Tuning a minibinder against a Streptomyces ANTAR domain protein

The starting design was a helical minibinder of 93 residues that laid its first and third helices against its target, an ANTAR domain-containing protein from Streptomyces. Every structure and effect on binding described here came from computation, not experiment.

Target sequence: MEERAAGLVEVLQGENAQLHEAMRSHAVVDQAIGVVLAVGQLTPERGWDVLREVSQRTNIKLRHVAELIIDWARTGKLCTDVRTELERQLAQYTQSPHSKA

Starting design: MEEELDEFLRLQNEYALRLDNAESPEEAEKLLKEFADIFIYYFSLAIKALKEAGDDPEKIQKAKGAMILIKGGFKYFYYRVLRFIKEMRAANQ

Backbone model:
């Protein structure tokens, strides 16, 4: 019984370390959602949708899109393909009647 | 301002992990109160950096970028806390 308990604790500790690494990987996406919410003044659900659509339309993996968006907030630099698609997605949600020409 | 922004981002990640490990609505509310104080501190630093930037376009960009990341980080954490509390209440019904 004590050997089983010690083995279970060790397995749970290993799984906890893997869970923390997975959470760290998602931290980048969460930070990028924050940028999108702040720039576009969107709800969290729509912020997630924007990030997903940019990833899908550019064929860039979601995590890499997130890294690019965080880098853009820090530096002002964003590659043209991602910037164009991000602006298109944000315009879809802002609904500015006077900006339609 | 970049060193301060990096520290805010580390704190955002730490508080997200602590929220994931929270076991009660009271823990989540305490984390939110603590992170709100962190937000106020770092957002004030970003505002000061913007004021000190004058007409320097690079300093203005860095200060505005920090404001976006800090504001967005707090906004997203706030929504995560609200979702956590809602889910905890649903589980107790």

On binder helix 1, L5 and D6 met target R74 through packing and a salt bridge, while L9, N13 and L17 ran along target Q31, A27 and M23. On helix 3, Q61 rested against target T75 and G76, and I68 and L69 covered a hydrophobic patch of target V35, V39 and A73. Further along, binder Y76 lay against target D30, I33 and L37, binder Y79 touched target P44, and binder R80 paired with target D30.

Mutant 1. For L69Y+Y76V, predicted affinity fell far below the start. Binder L69 had nestled against target V35 and A73, and binder Y76 had supplied packing and a hydrogen bond to target D30. The mutant could not be placed reliably, so crowding at 69 and a gap at 76 remained guesses.

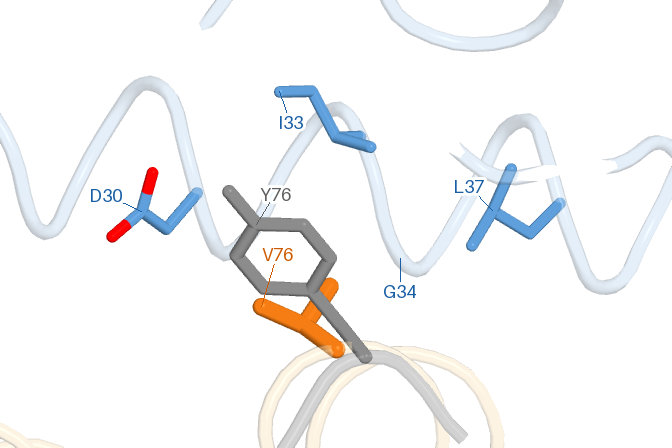
Y76V laid onto the earlier pose near target D30, I33, G34 and L37, with the old side chain gray, the new one orange and target residues blue. Here and below, any dashes link polar atoms that lie close in one sampled model; the discussion ignores those that don't recur across predictions.

Mutant 2. Introducing Q12N+F74Y+K75I raised predicted binding, and this became the working design. Binder K75 had only grazed target L37 and Q41, whereas isoleucine packed against that leucine. Neither N12 nor Y74 held a steady target contact, making the hydrophobic pairing a plausible explanation, though it was never tested alone.

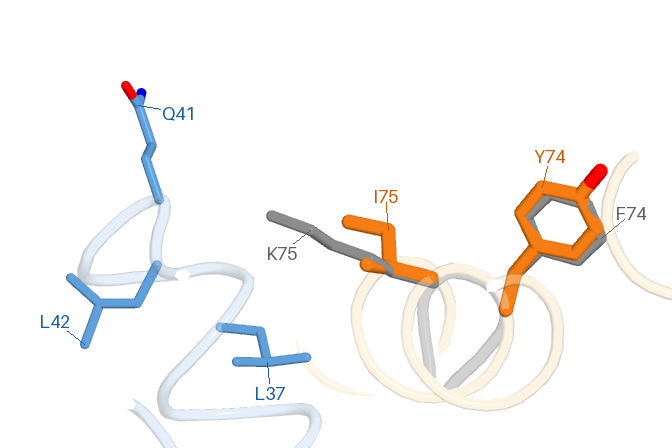
K75I and F74Y, with target L37, Q41 and L42.

Mutant 3. Given L5D+G65Q+I68M, the binder was expected to bind far worse than the working design. Binder L5 had leaned on target R74, G65 had skimmed target A73, and I68 had covered target V35 and V39. No dependable pose emerged. Glutamine may have needed more room than glycine left, but any of the mutations could have been responsible.

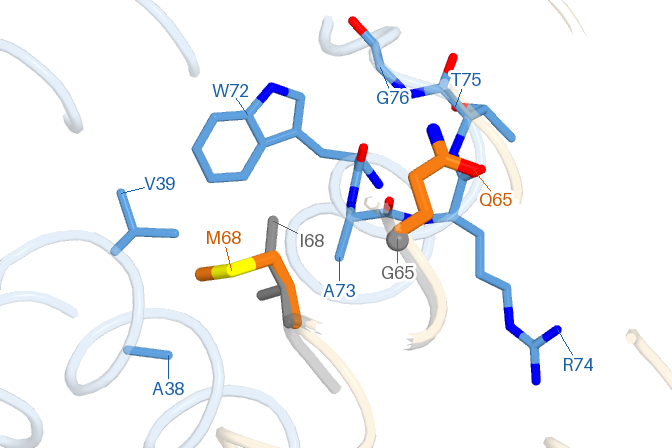
I68M and G65Q laid onto the earlier pose, near target A38, V39 and W72 through G76.

Mutant 4. With N13T+D37P, predicted affinity went up, and both mutations were kept. Binder N13 had hydrogen-bonded to target Q31; threonine instead packed against target M23 and A27, nonpolar neighbors that may have suited its methyl group. Binder Y79 also picked up target E45. Position 37, on binder helix 2, had no steady target contact either way, leaving proline's share unknown.

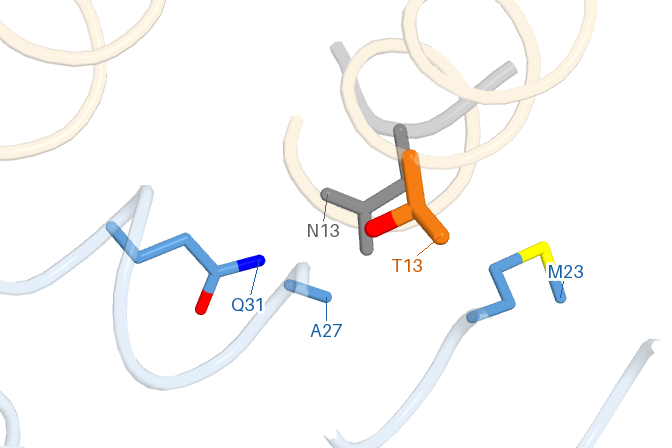
N13T beside target M23, A27 and Q31.

Mutant 5. Introducing L9Q+Q61S sharply lowered predicted binding. Binder position 9 traded packing against target Q31 for a hydrogen bond to target R74. At 61, the shorter serine lost both a hydrogen bond to the backbone of target A73 and contact with target T75. The new polar link apparently could not repay those losses.

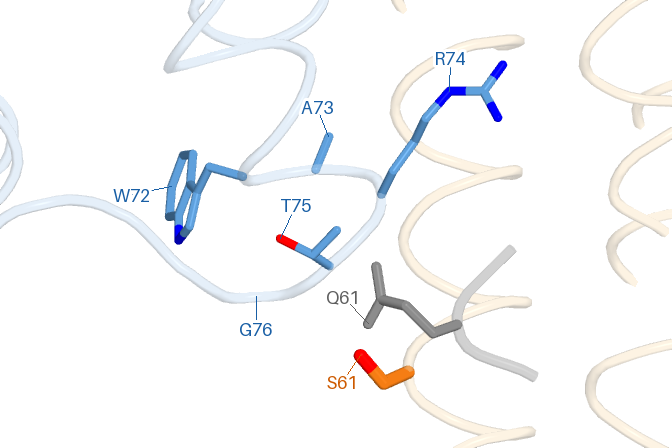
Q61S beside target W72 through G76.

Mutant 6. Given K51E, the binder was predicted to bind much as before, and the working design stayed unchanged. Neither side chain at this helix 2 position engaged the target, which probably explained why reversing the charge mattered so little.

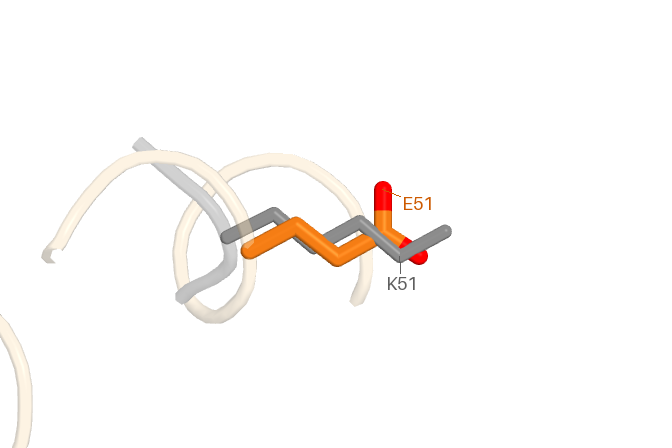
K51E, with no target residue close enough to draw.

Mutant 7. For D20E, predicted affinity was essentially flat. Both acids merely brushed target H26 from binder helix 1, so glutamate's extra reach bought nothing evident. The working design retained aspartate.

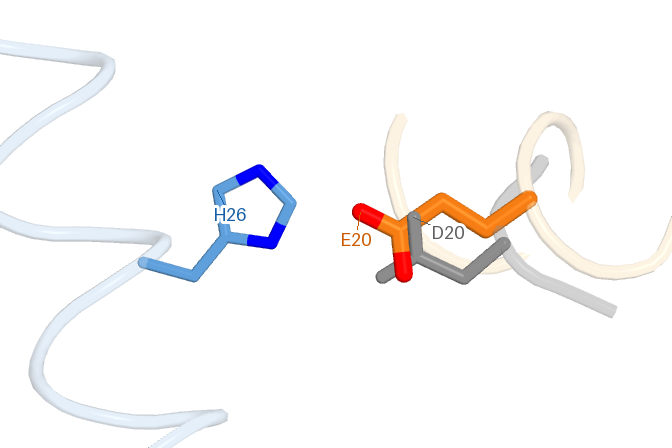
D20E beside target H26.

Mutant 8. Introducing A16V greatly raised predicted binding, and it joined the working design. Alanine had made no lasting contact from helix 1, but valine reached target A27, plausibly filling space beside that small nonpolar residue. Binder L9 also gained a backbone hydrogen bond to target Q31, and binder I75 regained its intermittent contact with target L37, suggesting a snugger fit across both helices.

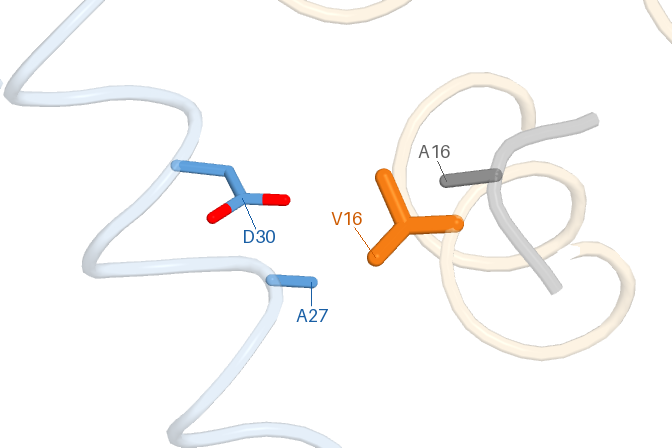
A16V beside target A27 and D30.

Mutant 9. Given D20L+Y76W, the binder was expected to bind far worse. In the working design, D20 now hydrogen-bonded to target H26, which leucine's side chain could not do. Tryptophan kept the tyrosine's packing partners and bonded to target D30, but helix 1 lost its hydrogen bonds to target Q31 and the contact between V16 and target A27. Either mutation could have unsettled it.

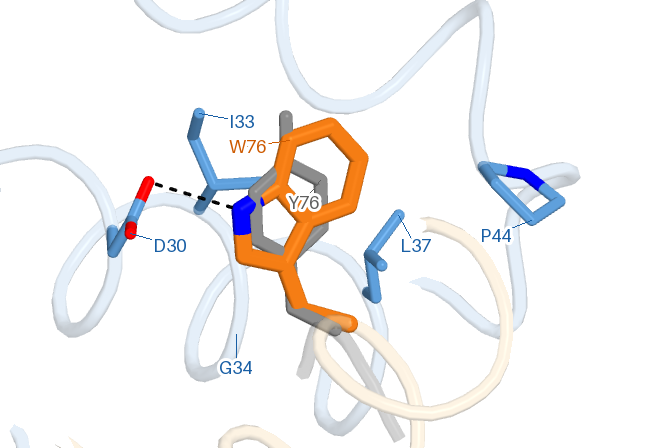
Y76W among target D30, I33, G34, L37 and P44.

Mutant 10. With L5Y+D6R, predicted affinity dropped steeply. Both original residues had engaged target R74, L5 by packing and D6 through a salt bridge. Placing another arginine there probably brought repulsion, although the modelled complex was too uncertain to show this or to reveal the tyrosine's role.

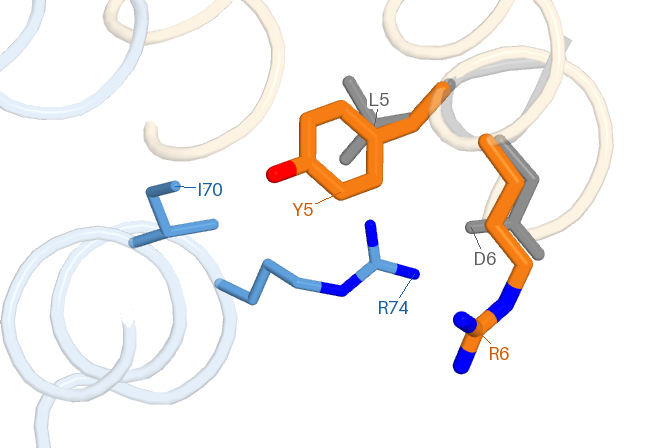
L5Y and D6R laid onto the earlier pose, near target I70 and R74.

Mutant 11. Introducing T13H+I68L+Y79F greatly weakened predicted binding. Binder L68 kept the contacts with target V35 and V39 and added A73. However, histidine lacked the hydrogen bond that T13 by now made to target Q31, and phenylalanine, without tyrosine's hydroxyl, lost its bond and packing with target E45. Binder V16 and Y76 also lost packing, so the damage may have had several sources.

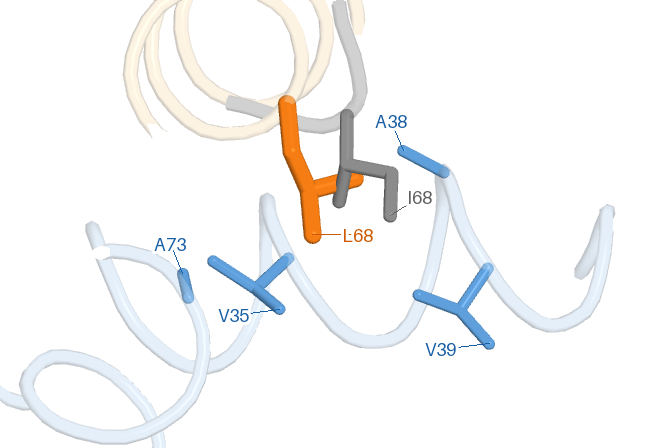
I68L among target V35, A38, V39 and A73.

Mutant 12. Given E2D+N12Q, the binder was predicted to bind much more weakly. Binder E2 had formed a salt bridge with target R74, which the shorter aspartate scarcely reached. Position 12 only grazed target Q31 before and after. The pose shifted and binder V16 left target A27, perhaps because the start of helix 1 had lost a tether.

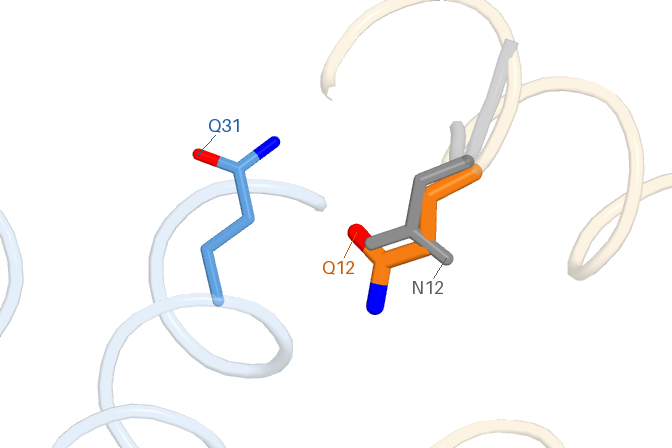
N12Q near target Q31, with the old binder laid onto the new pose.

Mutant 13. For Y79H, predicted affinity was down by a wide margin. Histidine still touched target P44 but lost the tyrosine's packing and hydrogen bond with target E45, as phenylalanine had. Helix 1 also shed contacts with target A27 and Q31. This lone mutation suggested that tyrosine's long reach and hydroxyl helped seat the whole binder.

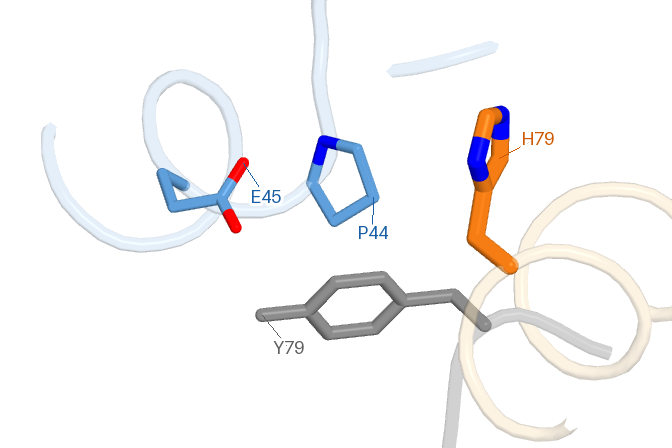
Y79H beside target P44 and E45.

Mutant 14. Introducing L5A+L17T cut predicted binding severely. The leucines had rested on target R74 and M23, respectively, toward opposite ends of binder helix 1, and neither smaller replacement held its contact. Helix 3 gained contacts with target R74 and D30, but these apparently could not offset a looser helix 1.

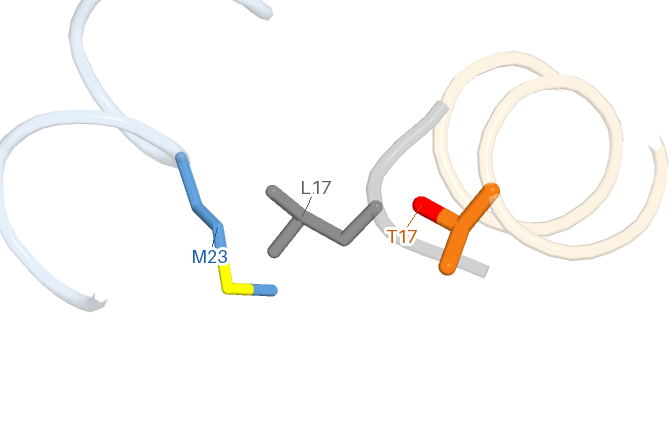
L17T beside target M23.

Mutant 15. Given Q93S, the binder was expected to bind about the same, and the mutation was not kept. This last residue of the binder sat in a loop, where neither glutamine nor serine had a steady partner on the target.

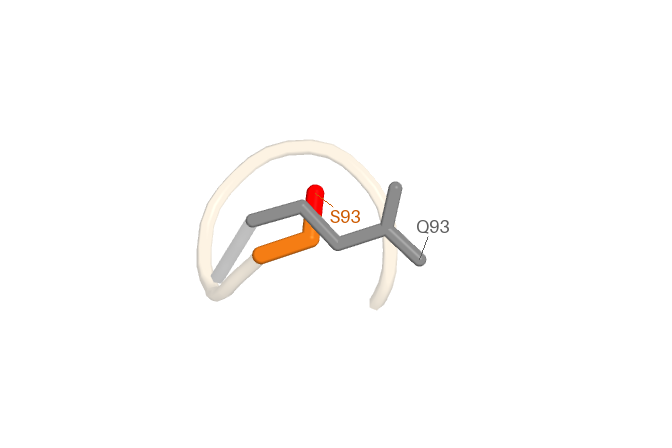
Q93S, with no target residue near enough to show.

Mutant 16. With A36T, predicted affinity stayed roughly level, leaving the working design as it was. Threonine added bulk and a hydroxyl to binder helix 2 but, like alanine, stayed out of the interface.

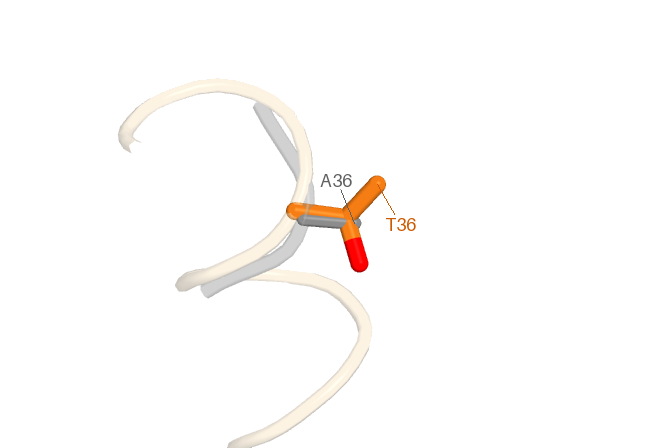
A36T, with no target residue within drawing distance.

Mutant 17. Introducing D20N lowered predicted binding drastically. Asparagine, similar in size but uncharged, lost the hydrogen bond to target H26, and contacts from binder L9, V16 and I75 went too. Since glutamate had been tolerated in an earlier design and leucine had also lost this bond, negative charge seemed to be the useful feature.

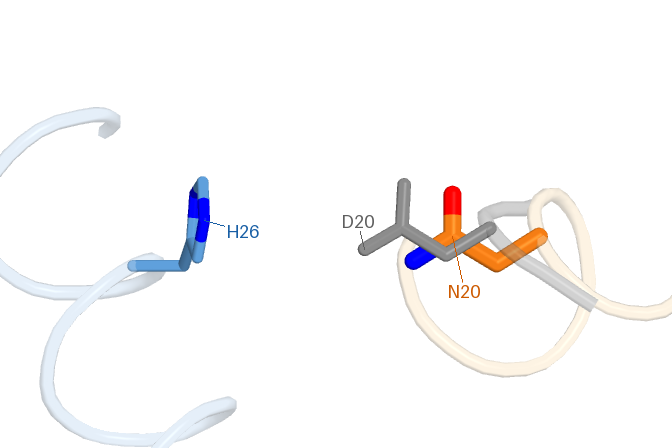
D20N beside target H26.

Mutant 18. Given L9F+L69K+Y79W, the binder was predicted to bind far worse. Binder L69 had sat among target V35, I70 and A73, a nonpolar site probably ill suited to lysine. The other mutations enlarged side chains already fitted against target Q31, P44 and E45. Without a trustworthy pose, the cause stayed unresolved.

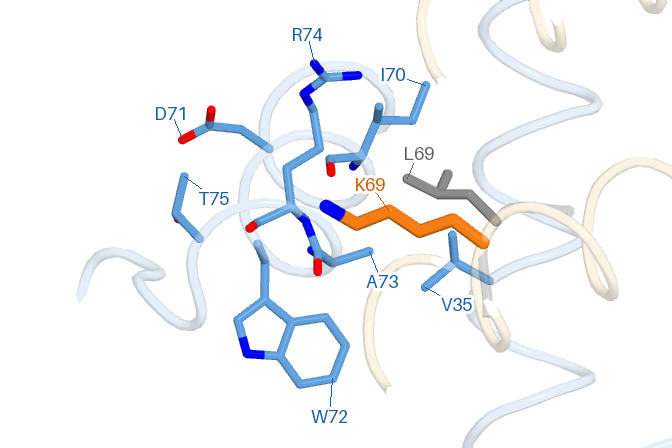
L69K laid onto the earlier pose, near target V35 and I70 through T75.

The best design overall was mutant 8, carrying Q12N+N13T+A16V+D37P+F74Y+K75I. Its predicted binding was far better than that of the start, and its interface was modelled with confidence.

Final design: MEEELDEFLRLNTEYVLRLDNAESPEEAEKLLKEFAPIFIYYFSLAIKALKEAGDDPEKIQKAKGAMILIKGGYIYFYYRVLRFIKEMRAANQ

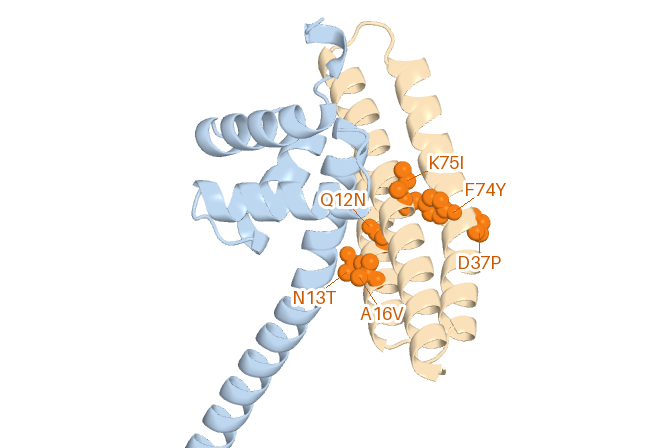
The whole final complex, with the target pale blue, the binder pale orange and side chains that differ from the start as orange spheres.

For this target, the predictions favored fitted hydrophobic side chains flanked by specific polar contacts. On binder helix 1, that meant E2, L5 and D6 around target R74, L9 and T13 at target Q31, leucine at 17 against target M23, and an acid at 20 near target H26. Valine at 16, against target A27, gave the only gain traced to a single mutation.

On helix 3, they favored Q61 reaching the backbone of target A73, aliphatic residues at 68 and 69 around target V35, and isoleucine at 75 against target L37. Tyrosines at 76 and 79 covered target I33, P44 and E45, while binder R80, never varied, paired with target D30.

The predictions argued most directly against neutralizing binder D20 or swapping Y79 for histidine. Combined mutations also cautioned against trimming the helix 1 leucines, shortening E2 or Q61, facing target R74 with positive charge, and putting bulk or charge at binder position 69. Single mutations outside the interface made little predicted difference.